Antibody mutations at a helical site on a Pseudomonadaceae adenylate cyclase

The most distinctive residue of this site was a helical lysine, which faced a cluster of acidic side chains on the starting antibody Fv. The target was an adenylate cyclase from Pseudomonadaceae, or possibly one domain of it. All structures and binding outcomes here were computed, not measured.

Target sequence: MQNAVEIQLQLPKPVAEALLTSLREELRQGLQLHWYDDRYRTVPAGLRSGRILTDYPALAGHKRTIGALQAALTAAQ

Starting Fv: VH: QVQLVQSGAEVKKPGASVKVSCKAFGYTFFAHYIHWVRQAPGQGLEWVGWIDPLDGETNYAQKFQGRVTMTRDTSISTAYMELSRLRSDDTAVYYCARLDLRTLYFGIWGQGTMVTVSS VL: DIQMTQSPSSVSASVGDRVTIACRASESVRFDVNWYQQRPGKAPQLLIYAADKLHSGVPSRFSGSGSGTDFTLTINSLQPEDFATYYCQQLYDSPLTFGGGTKLEIK

Predicted starting complex, target first:
């Protein structure tokens, strides 16, 4: 964990929900943009997202942050 | 020296749960999916599912859905597989394996964990 | 789920023989098939990936072929250390299913 950055935030629930929606759409669009590129199109569909994320750290960051926001929103319910 | 080291053998009674650990060494743990594969004595290999250590996303084979839970602890580079409501036909060696997403093969396997379910 | 049907289930052969093992997918898996060797009491070891690519350190007497639904593993000039069980696996779609295995017994 020595190469990790820890961030703690408090967001109003409506802001967290809006951010979650925005990040999901950006992840979807980012994956769609590369889905049929020669580099990725031969990767099986069930594994292709993971493969694309290995080349795009910002998209991996979106995926991780989506997971964290969803977990936090579920716990606040 | 990339390797996966699993927890020791377990003996359980029907109806119990078991949690097998898989500790990763020598690579960036959150960057690679961990898959779980089991093998009943004298039988073939059976894929159980995977976990993405990055965010904890999982994908389970349908026959295990509802009984299996895969988790991870990134602070200690360890993946876990828990199987509940054990039956005698869950007796098997359970392997963790790392899928290389660029080459699409399982080149790194844990040593296996024997889980025995008996009365 | 994509079914992988492996044949034969067992084979007995002599050192120096050529052995061919077949694997058939229930629907096209393109080239997304791997072959593994498993010795008794050990974890599986990769032999072939992407249907026909030899993994590093694997002897050249092993070869793979096929695409779509029909795949083969061939062992030329069988050696005593080749006594093991062999599995194919598709990686095209979840669940990442294995064939039933082929036990190779050396006479």
């Amino acid at each position: 964990m020595q190469n990790a950055v820890e961030i703690q935030l408090q967001l109003p629930k409506p802001v967290a929900e809006a951010l979650l929606t925005s990040l999901r759409e950006e992840l979807r669009q980012g994956l769609q943009l590369h889905w049929y590129d020669d580099r990725y199109r031969t990767v099986p569909a069930g594994l292709r997202s993971g493969r694309i994320l290995t080349d795009y750290p910002a998209l991996a960051g979106h995926k991780r942050t989506i997971g964290a926001l969803q977990a936090a929103l579920t716990a606040a319910q | 020296q990339v390797q996966l080291v699993q927890s020791g053998a377990e003996v359980k009674k029907p109806g119990a749960s078991v949690k097998v650990s898989c500790k990763a060494f020598g690579y960036t743990f959150f960057a690679h999916y961990i898959h779980w594969v089991r093998q009943a004595p004298g039988q073939g290999l059976e894929w159980v599912g995977w976990i993405d250590p990055l965010d904890g996303e999982t994908n389970y084979a349908q026959k295990f859905q509802g009984r299996v839970t895969m988790t991870r602890d990134t602070s200690i580079s360890t993946a876990y597989m828990e199987l509940s409501r054990l039956r005698s036909d869950d007796t098997a060696v359970y392997y963790c394996a790392r899928l290389d997403l660029r080459t699409l093969y399982f080149g790194i396997w844990g040593q296996g964990t024997m889980v025995t379910v008996s009365s | 789920d994509i079914q992988m049907t492996q044949s034969p289930s067992s084979v007995s052969a002599s050192v120096g023989d050529r052995v061919t093992i077949a694997c058939r997918a229930s629907e096209s898996v393109r080239f997304d098939v791997n072959w593994y060797q498993q010795r008794p009491g050990k974890a599986p070891q990769l032999l072939i990936y992407a249907a026909d690519k030899l993994h590093s350190g694997v002897p050249s007497r092993f070869s793979g072929s096929g695409s779509g639904t029909d795949f083969t593993l061939t062992i030329n000039s069988l050696q005593p250390e080749d006594f093991a069980t062999y599995y194919c696996q598709q990686l095209y779609d979840s669940p990442l299913t294995f064939g039933g295995g082929t036990k190779l017994e050396i006479k």

Numbering runs sequentially along each chain. That lysine, target K63, formed salt bridges with heavy D52, D55 and E57 in CDR-H2. CDR-H3 lay along target residues P44 to D55, and CDR-L1 met target T42 and P44. Each mutant was built on the incumbent, the best design up to that point, and compared with it.

The heavy L101H mutant was predicted to bind far less avidly than the starting design. This CDR-H3 leucine had rested against target G50 and R51. With histidine the antibody could not be placed reliably, leaving no new contacts to interpret.

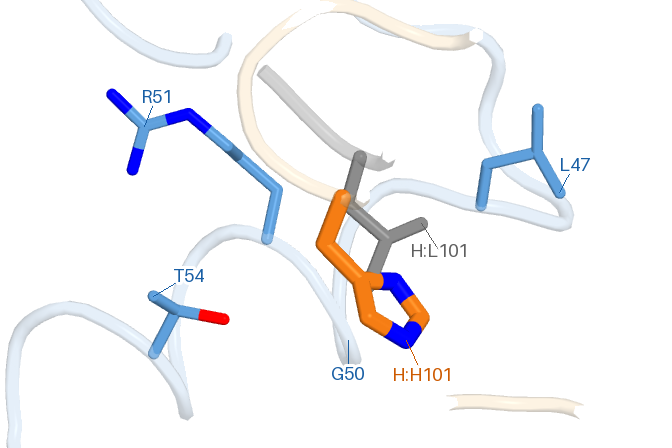
Heavy L101H, with the old side chain in gray, the new one in orange and target L47, G50, R51 and T54 in blue. Dashes in these pictures mark polar contacts in a single prediction; the text counts only contacts that most of the models share.

With light R30D, the modelled complex appeared less stable than the incumbent. The CDR-L1 arginine had leaned on target T42 and hydrogen bonded to its backbone. Aspartate might have suited nearby target R48, but it is much shorter, and no dependable binding arrangement emerged.

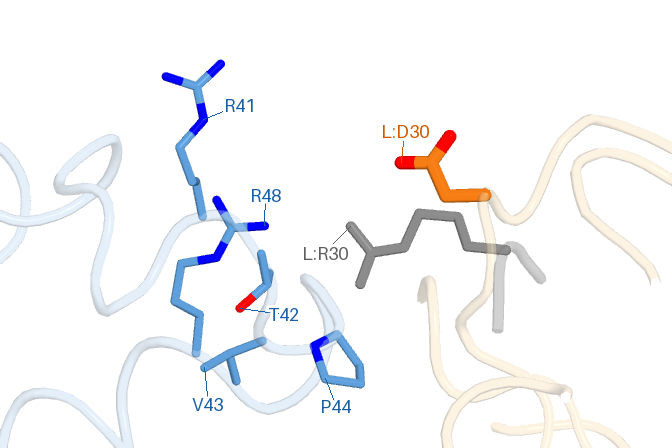
Light R30D beside target T42, P44 and R48.

Given heavy L54A, the binder was expected to track the incumbent closely. The CDR-H2 leucine had contacted target A60 and R64, with a backbone hydrogen bond to R64, whereas alanine only grazed that helix. New contacts may have compensated: heavy F30 reached target R64, and heavy R102 traded packing on target R51 for a hydrogen bond to the target T54 backbone.

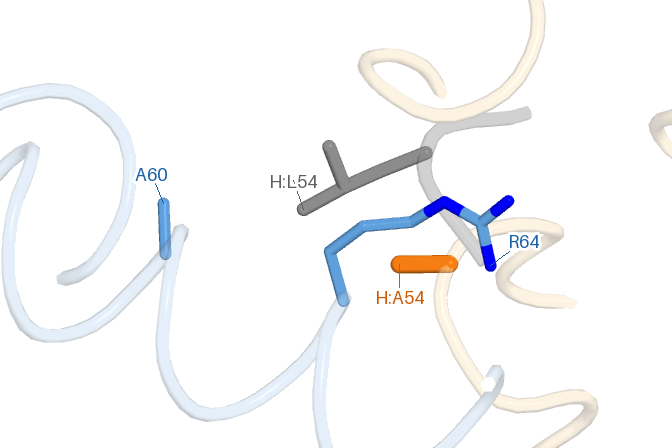
Heavy L54A beside target A60 and R64.

The light D32L mutant was predicted to bind about as well as the incumbent. Both side chains sat against target P44, so making this CDR-L1 contact hydrophobic apparently added little.

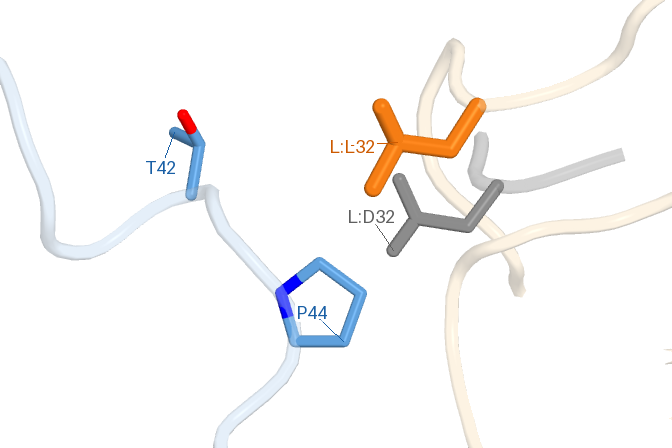
Light D32L near target T42 and P44.

Carrying heavy D52Q and heavy R102E, the computed complex looked less stable than the incumbent. The mutations neutralized the partner of target K63 and reversed the charge that had paired with target D55. Either could have hurt, and the mutant's placement was too uncertain to say more.

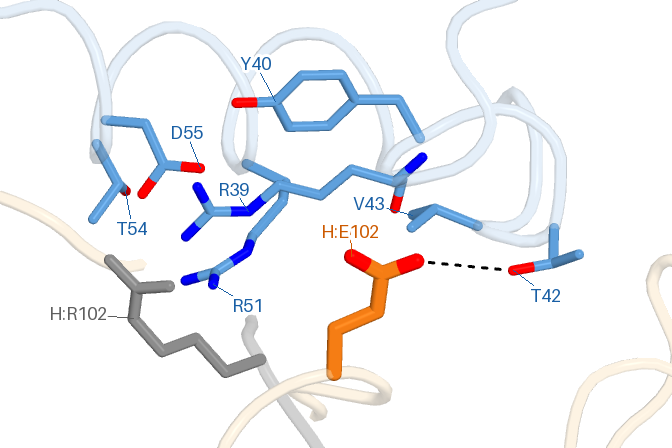
Heavy R102E with target R51, T54 and D55.

With heavy L54A and light D32H included, the binder was expected to outbind the incumbent, and both were kept. Alanine packed against target R64, while histidine left target P44 and merely brushed T42. Heavy F30 and R102 shifted as they had with L54A alone. Since that mutation had been neutral, light D32H apparently tipped the balance in this background, though its contacts did not show how.

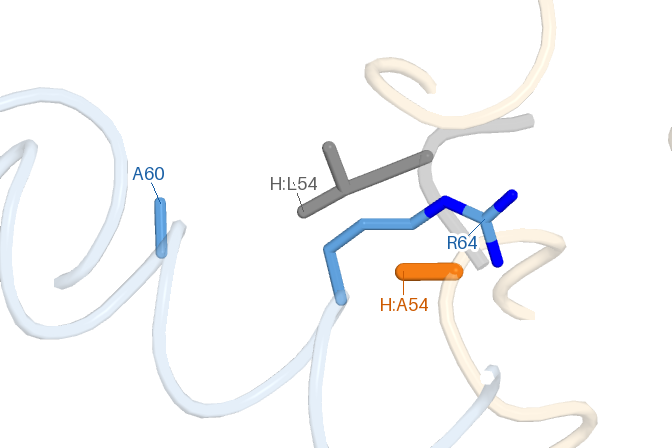
Heavy L54A next to target A60 and R64.

The mutant combining heavy A54L and heavy L101F was predicted to bind far less avidly than the new incumbent. Alanine had sat against target R64 and leucine against target G50, and enlarging both left no trustworthy pose. Crowding was plausible, but could not be pinned on either position.

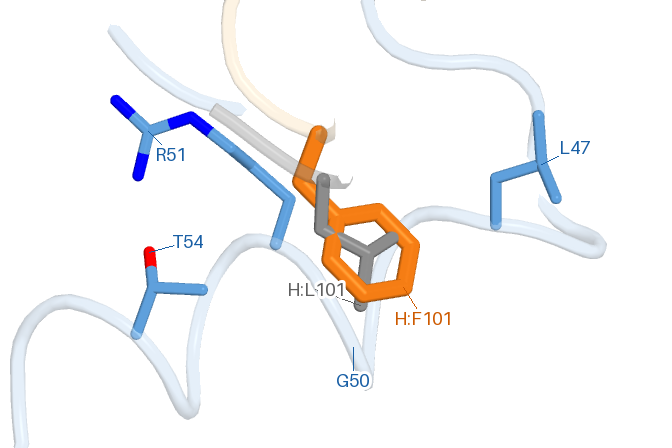
Heavy L101F near target L47, G50, R51 and T54.

With heavy L101H on this incumbent, the modelled complex appeared far more stable, and the mutation was carried forward. Histidine kept the packing on target G50, and both it and heavy R102 gained backbone hydrogen bonds to target R51. The close approach of like charges between heavy R102 and target R51 disappeared, and heavy L104 replaced heavy L99 against target L47. The same mutation had fared very badly in the starting design, so its benefit seemed to depend on heavy A54, light H32 or both.

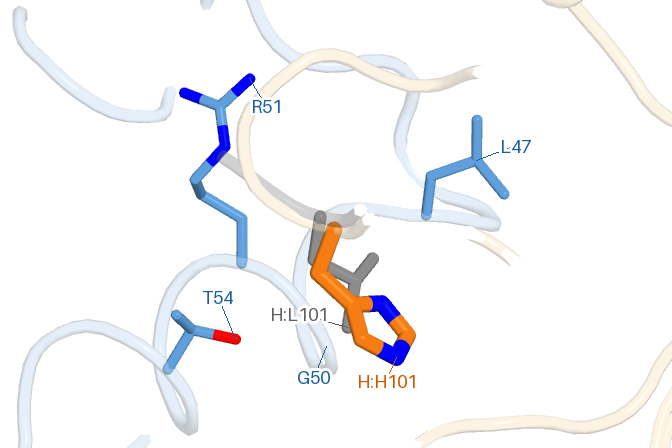
Heavy L101H among target L47, G50, R51 and T54.

A binder with heavy F30Y and light R30K was expected to stay level with the incumbent, and was not adopted. Tyrosine preserved the CDR-H1 packing on target R64. Lysine lost arginine's hold on target T42, while heavy T28 gained a hydrogen bond to target Q2, so gains and losses may have cancelled.

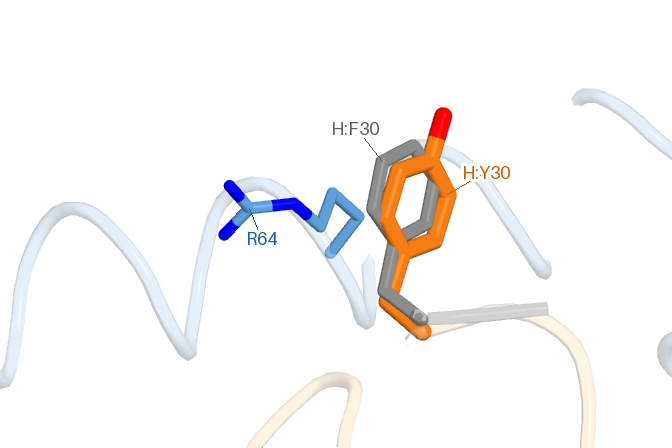
Heavy F30Y beside target R64.

The light K53N mutant was predicted to bind less avidly than the incumbent. Neither side chain at this CDR-L2 position touched the target consistently, so the contacts offered no explanation.

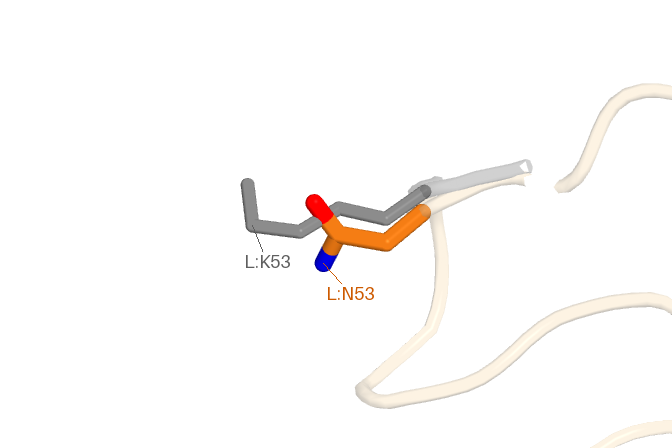
Light K53N, with no target residue close enough to be drawn.

Carrying heavy T28N, the computed complex appeared more stable, and this mutant became the incumbent. Asparagine lay against target M1 just as threonine had. Elsewhere, heavy A54 gained a backbone hydrogen bond to target R64, which may have outweighed the approach of positively charged heavy R72 to that same arginine.

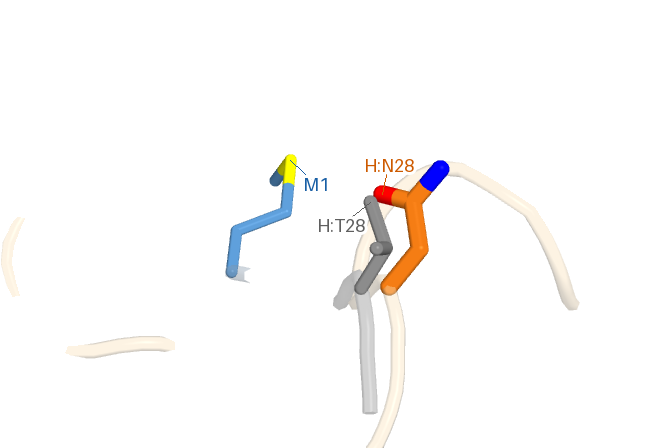
Heavy T28N beside target M1.

With heavy F30I, the binder was expected to fall far short of the incumbent. Phenylalanine had spanned target M1 and R64, but isoleucine reached only R64. Heavy N28 also lost target M1, and heavy A54 lost its backbone hydrogen bond. As tyrosine had been tolerated in a double mutant, the position seemed to prefer a flat aromatic ring to a shorter, branched side chain.

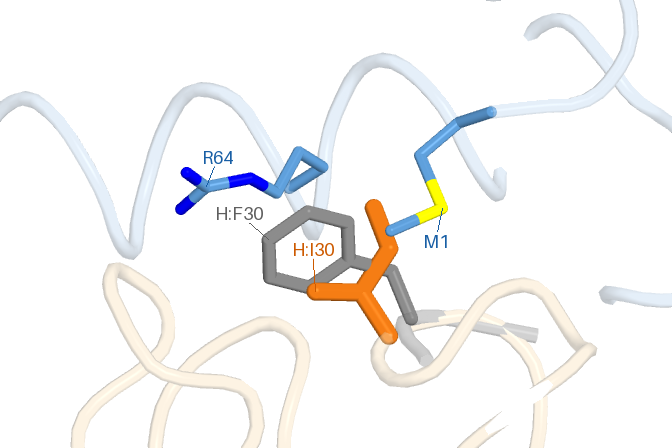
Heavy F30I with target M1 and R64.

The heavy D52E mutant was predicted to bind far less avidly than the incumbent. Glutamate retained both the packing and the salt bridge with target K63. However, heavy A54 and H101 lost their backbone hydrogen bonds, heavy N28 left target M1, and heavy R102 again neared the like charge of target R51. The extra methylene probably preserved the ion pair by displacing the surrounding interface.

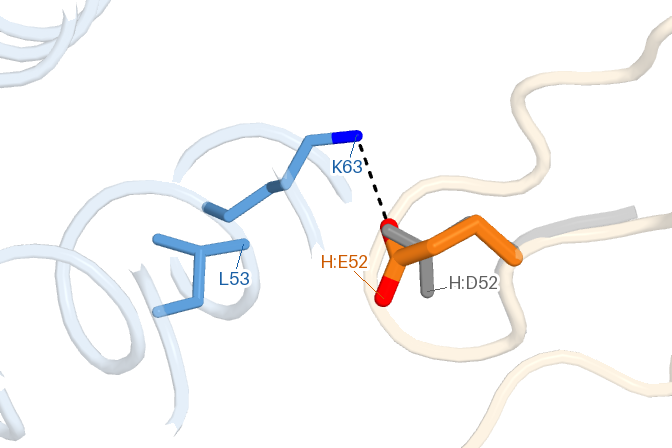
Heavy D52E near target L53 and K63.

With light Y92E, the modelled complex looked more stable than the incumbent, and the mutation was kept. This CDR-L3 position only skimmed target P44 before and after. The benefit may have been indirect, since heavy L104 now settled against P44 and light R30 hydrogen bonded to the backbone of target R41.

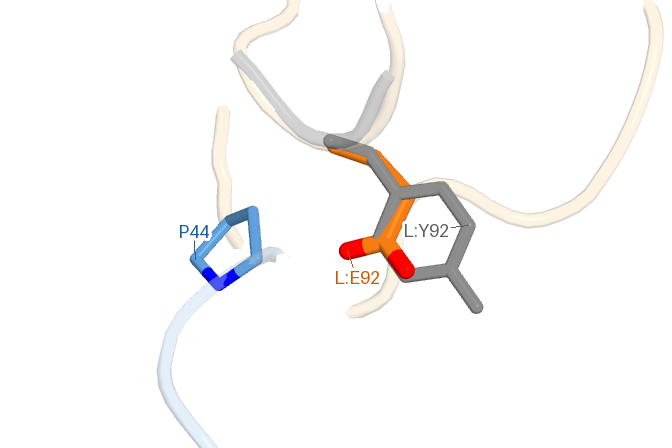
Light Y92E near target P44.

Given heavy R102D, the binder was expected to underperform the incumbent. Arginine had packed against target T54 and paired with target D55. Aspartate found a salt bridge to target R51 and a hydrogen bond to T54, but put a negative charge beside target D55, and heavy L104 slipped off target P44. The new ion pair apparently did not repay those costs.

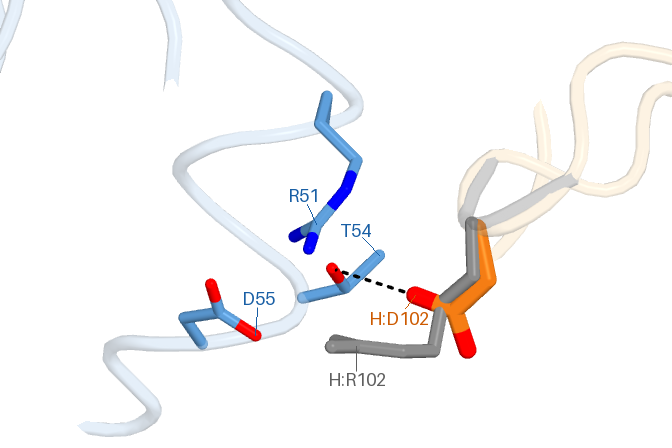
Heavy R102D among target R51, T54 and D55.

The mutant with heavy A54L and heavy H101Y was predicted to bind far less avidly than the incumbent. Leucine added packing on target A60 but lost the backbone hydrogen bond to target R64. Tyrosine kept histidine's contacts and also pressed against target R51, while heavy N28 and R102 lost their packing on target M1 and T54, respectively. Added bulk may have disturbed the fit, although the two mutations again could not be separated.

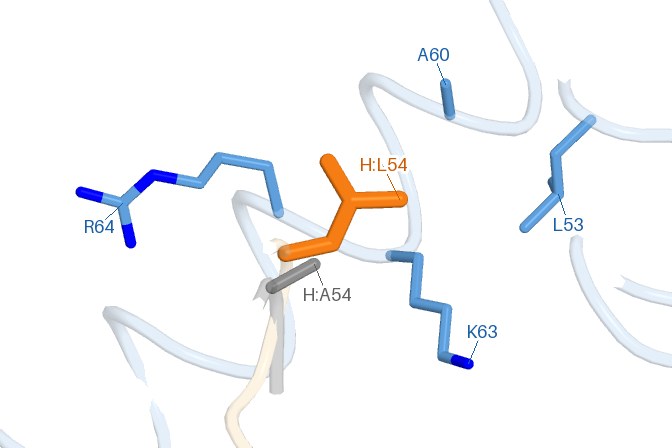
Heavy A54L with target L53, A60, K63 and R64.

Carrying light L91K, the computed complex appeared far less stable than the incumbent. The CDR-L3 leucine had made a hydrophobic contact with target L47, whereas lysine scarcely reached target P44. Heavy D52, R102 and L104 all lost packing, and new hydrogen bonds from heavy W50 and light R30 to the target backbone did not make up for it. A charged side chain probably suited this nonpolar patch poorly.

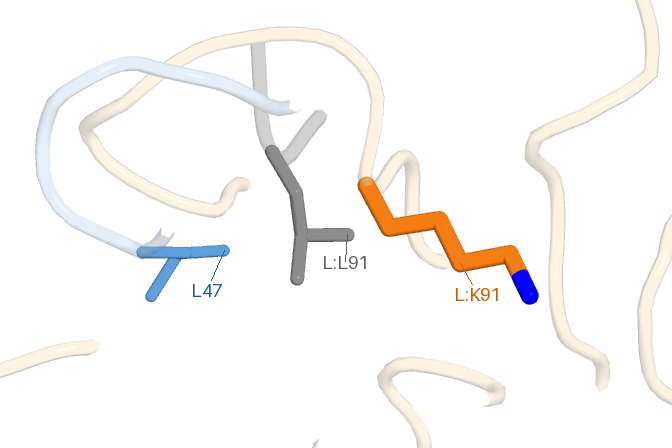
Light L91K beside target L47.

The best design overall carried heavy T28N, L54A and L101H with light D32H and Y92E, and was predicted to bind far better than the start.

Final Fv: VH: QVQLVQSGAEVKKPGASVKVSCKAFGYNFFAHYIHWVRQAPGQGLEWVGWIDPADGETNYAQKFQGRVTMTRDTSISTAYMELSRLRSDDTAVYYCARLDHRTLYFGIWGQGTMVTVSS VL: DIQMTQSPSSVSASVGDRVTIACRASESVRFHVNWYQQRPGKAPQLLIYAADKLHSGVPSRFSGSGSGTDFTLTINSLQPEDFATYYCQQLEDSPLTFGGGTKLEIK

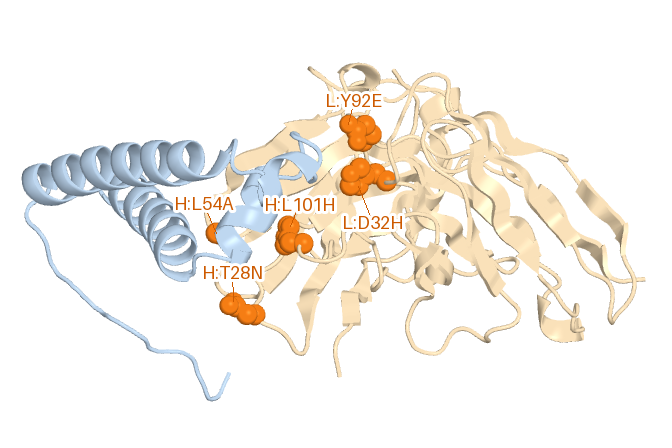
The whole final complex, with the target in pale blue, the binder in pale orange and side chains that differ from the start as orange spheres.

Around target K63 and R64, the predictions favored acidic partners and a close fit. Heavy D52, D55 and E57 held the lysine, with aspartate strongly preferred over glutamate at heavy 52. A small alanine at heavy 54 and an aromatic ring at heavy 30 met the arginine, and asparagine at heavy 28 lay against target M1.

Along target G50 to D55, they favored arginine at heavy 102 and histidine at heavy 101, the latter only once heavy A54 and light H32 were in place. Target P44 and L47 were best covered by leucines at heavy 104 and light 91, with glutamate nearby at light 92. Light R30 and H32 supplied hydrogen bonds to the backbone of target R41 and T42 in the final model.

The predictions argued against acidic residues at heavy 102 or light 30, lysine at light 91, isoleucine at heavy 30, asparagine at light 53, and enlarging heavy 54 and 101 together. They also suggested judging each mutation across the whole interface, because a side chain could keep its own contacts while its neighbors lost theirs.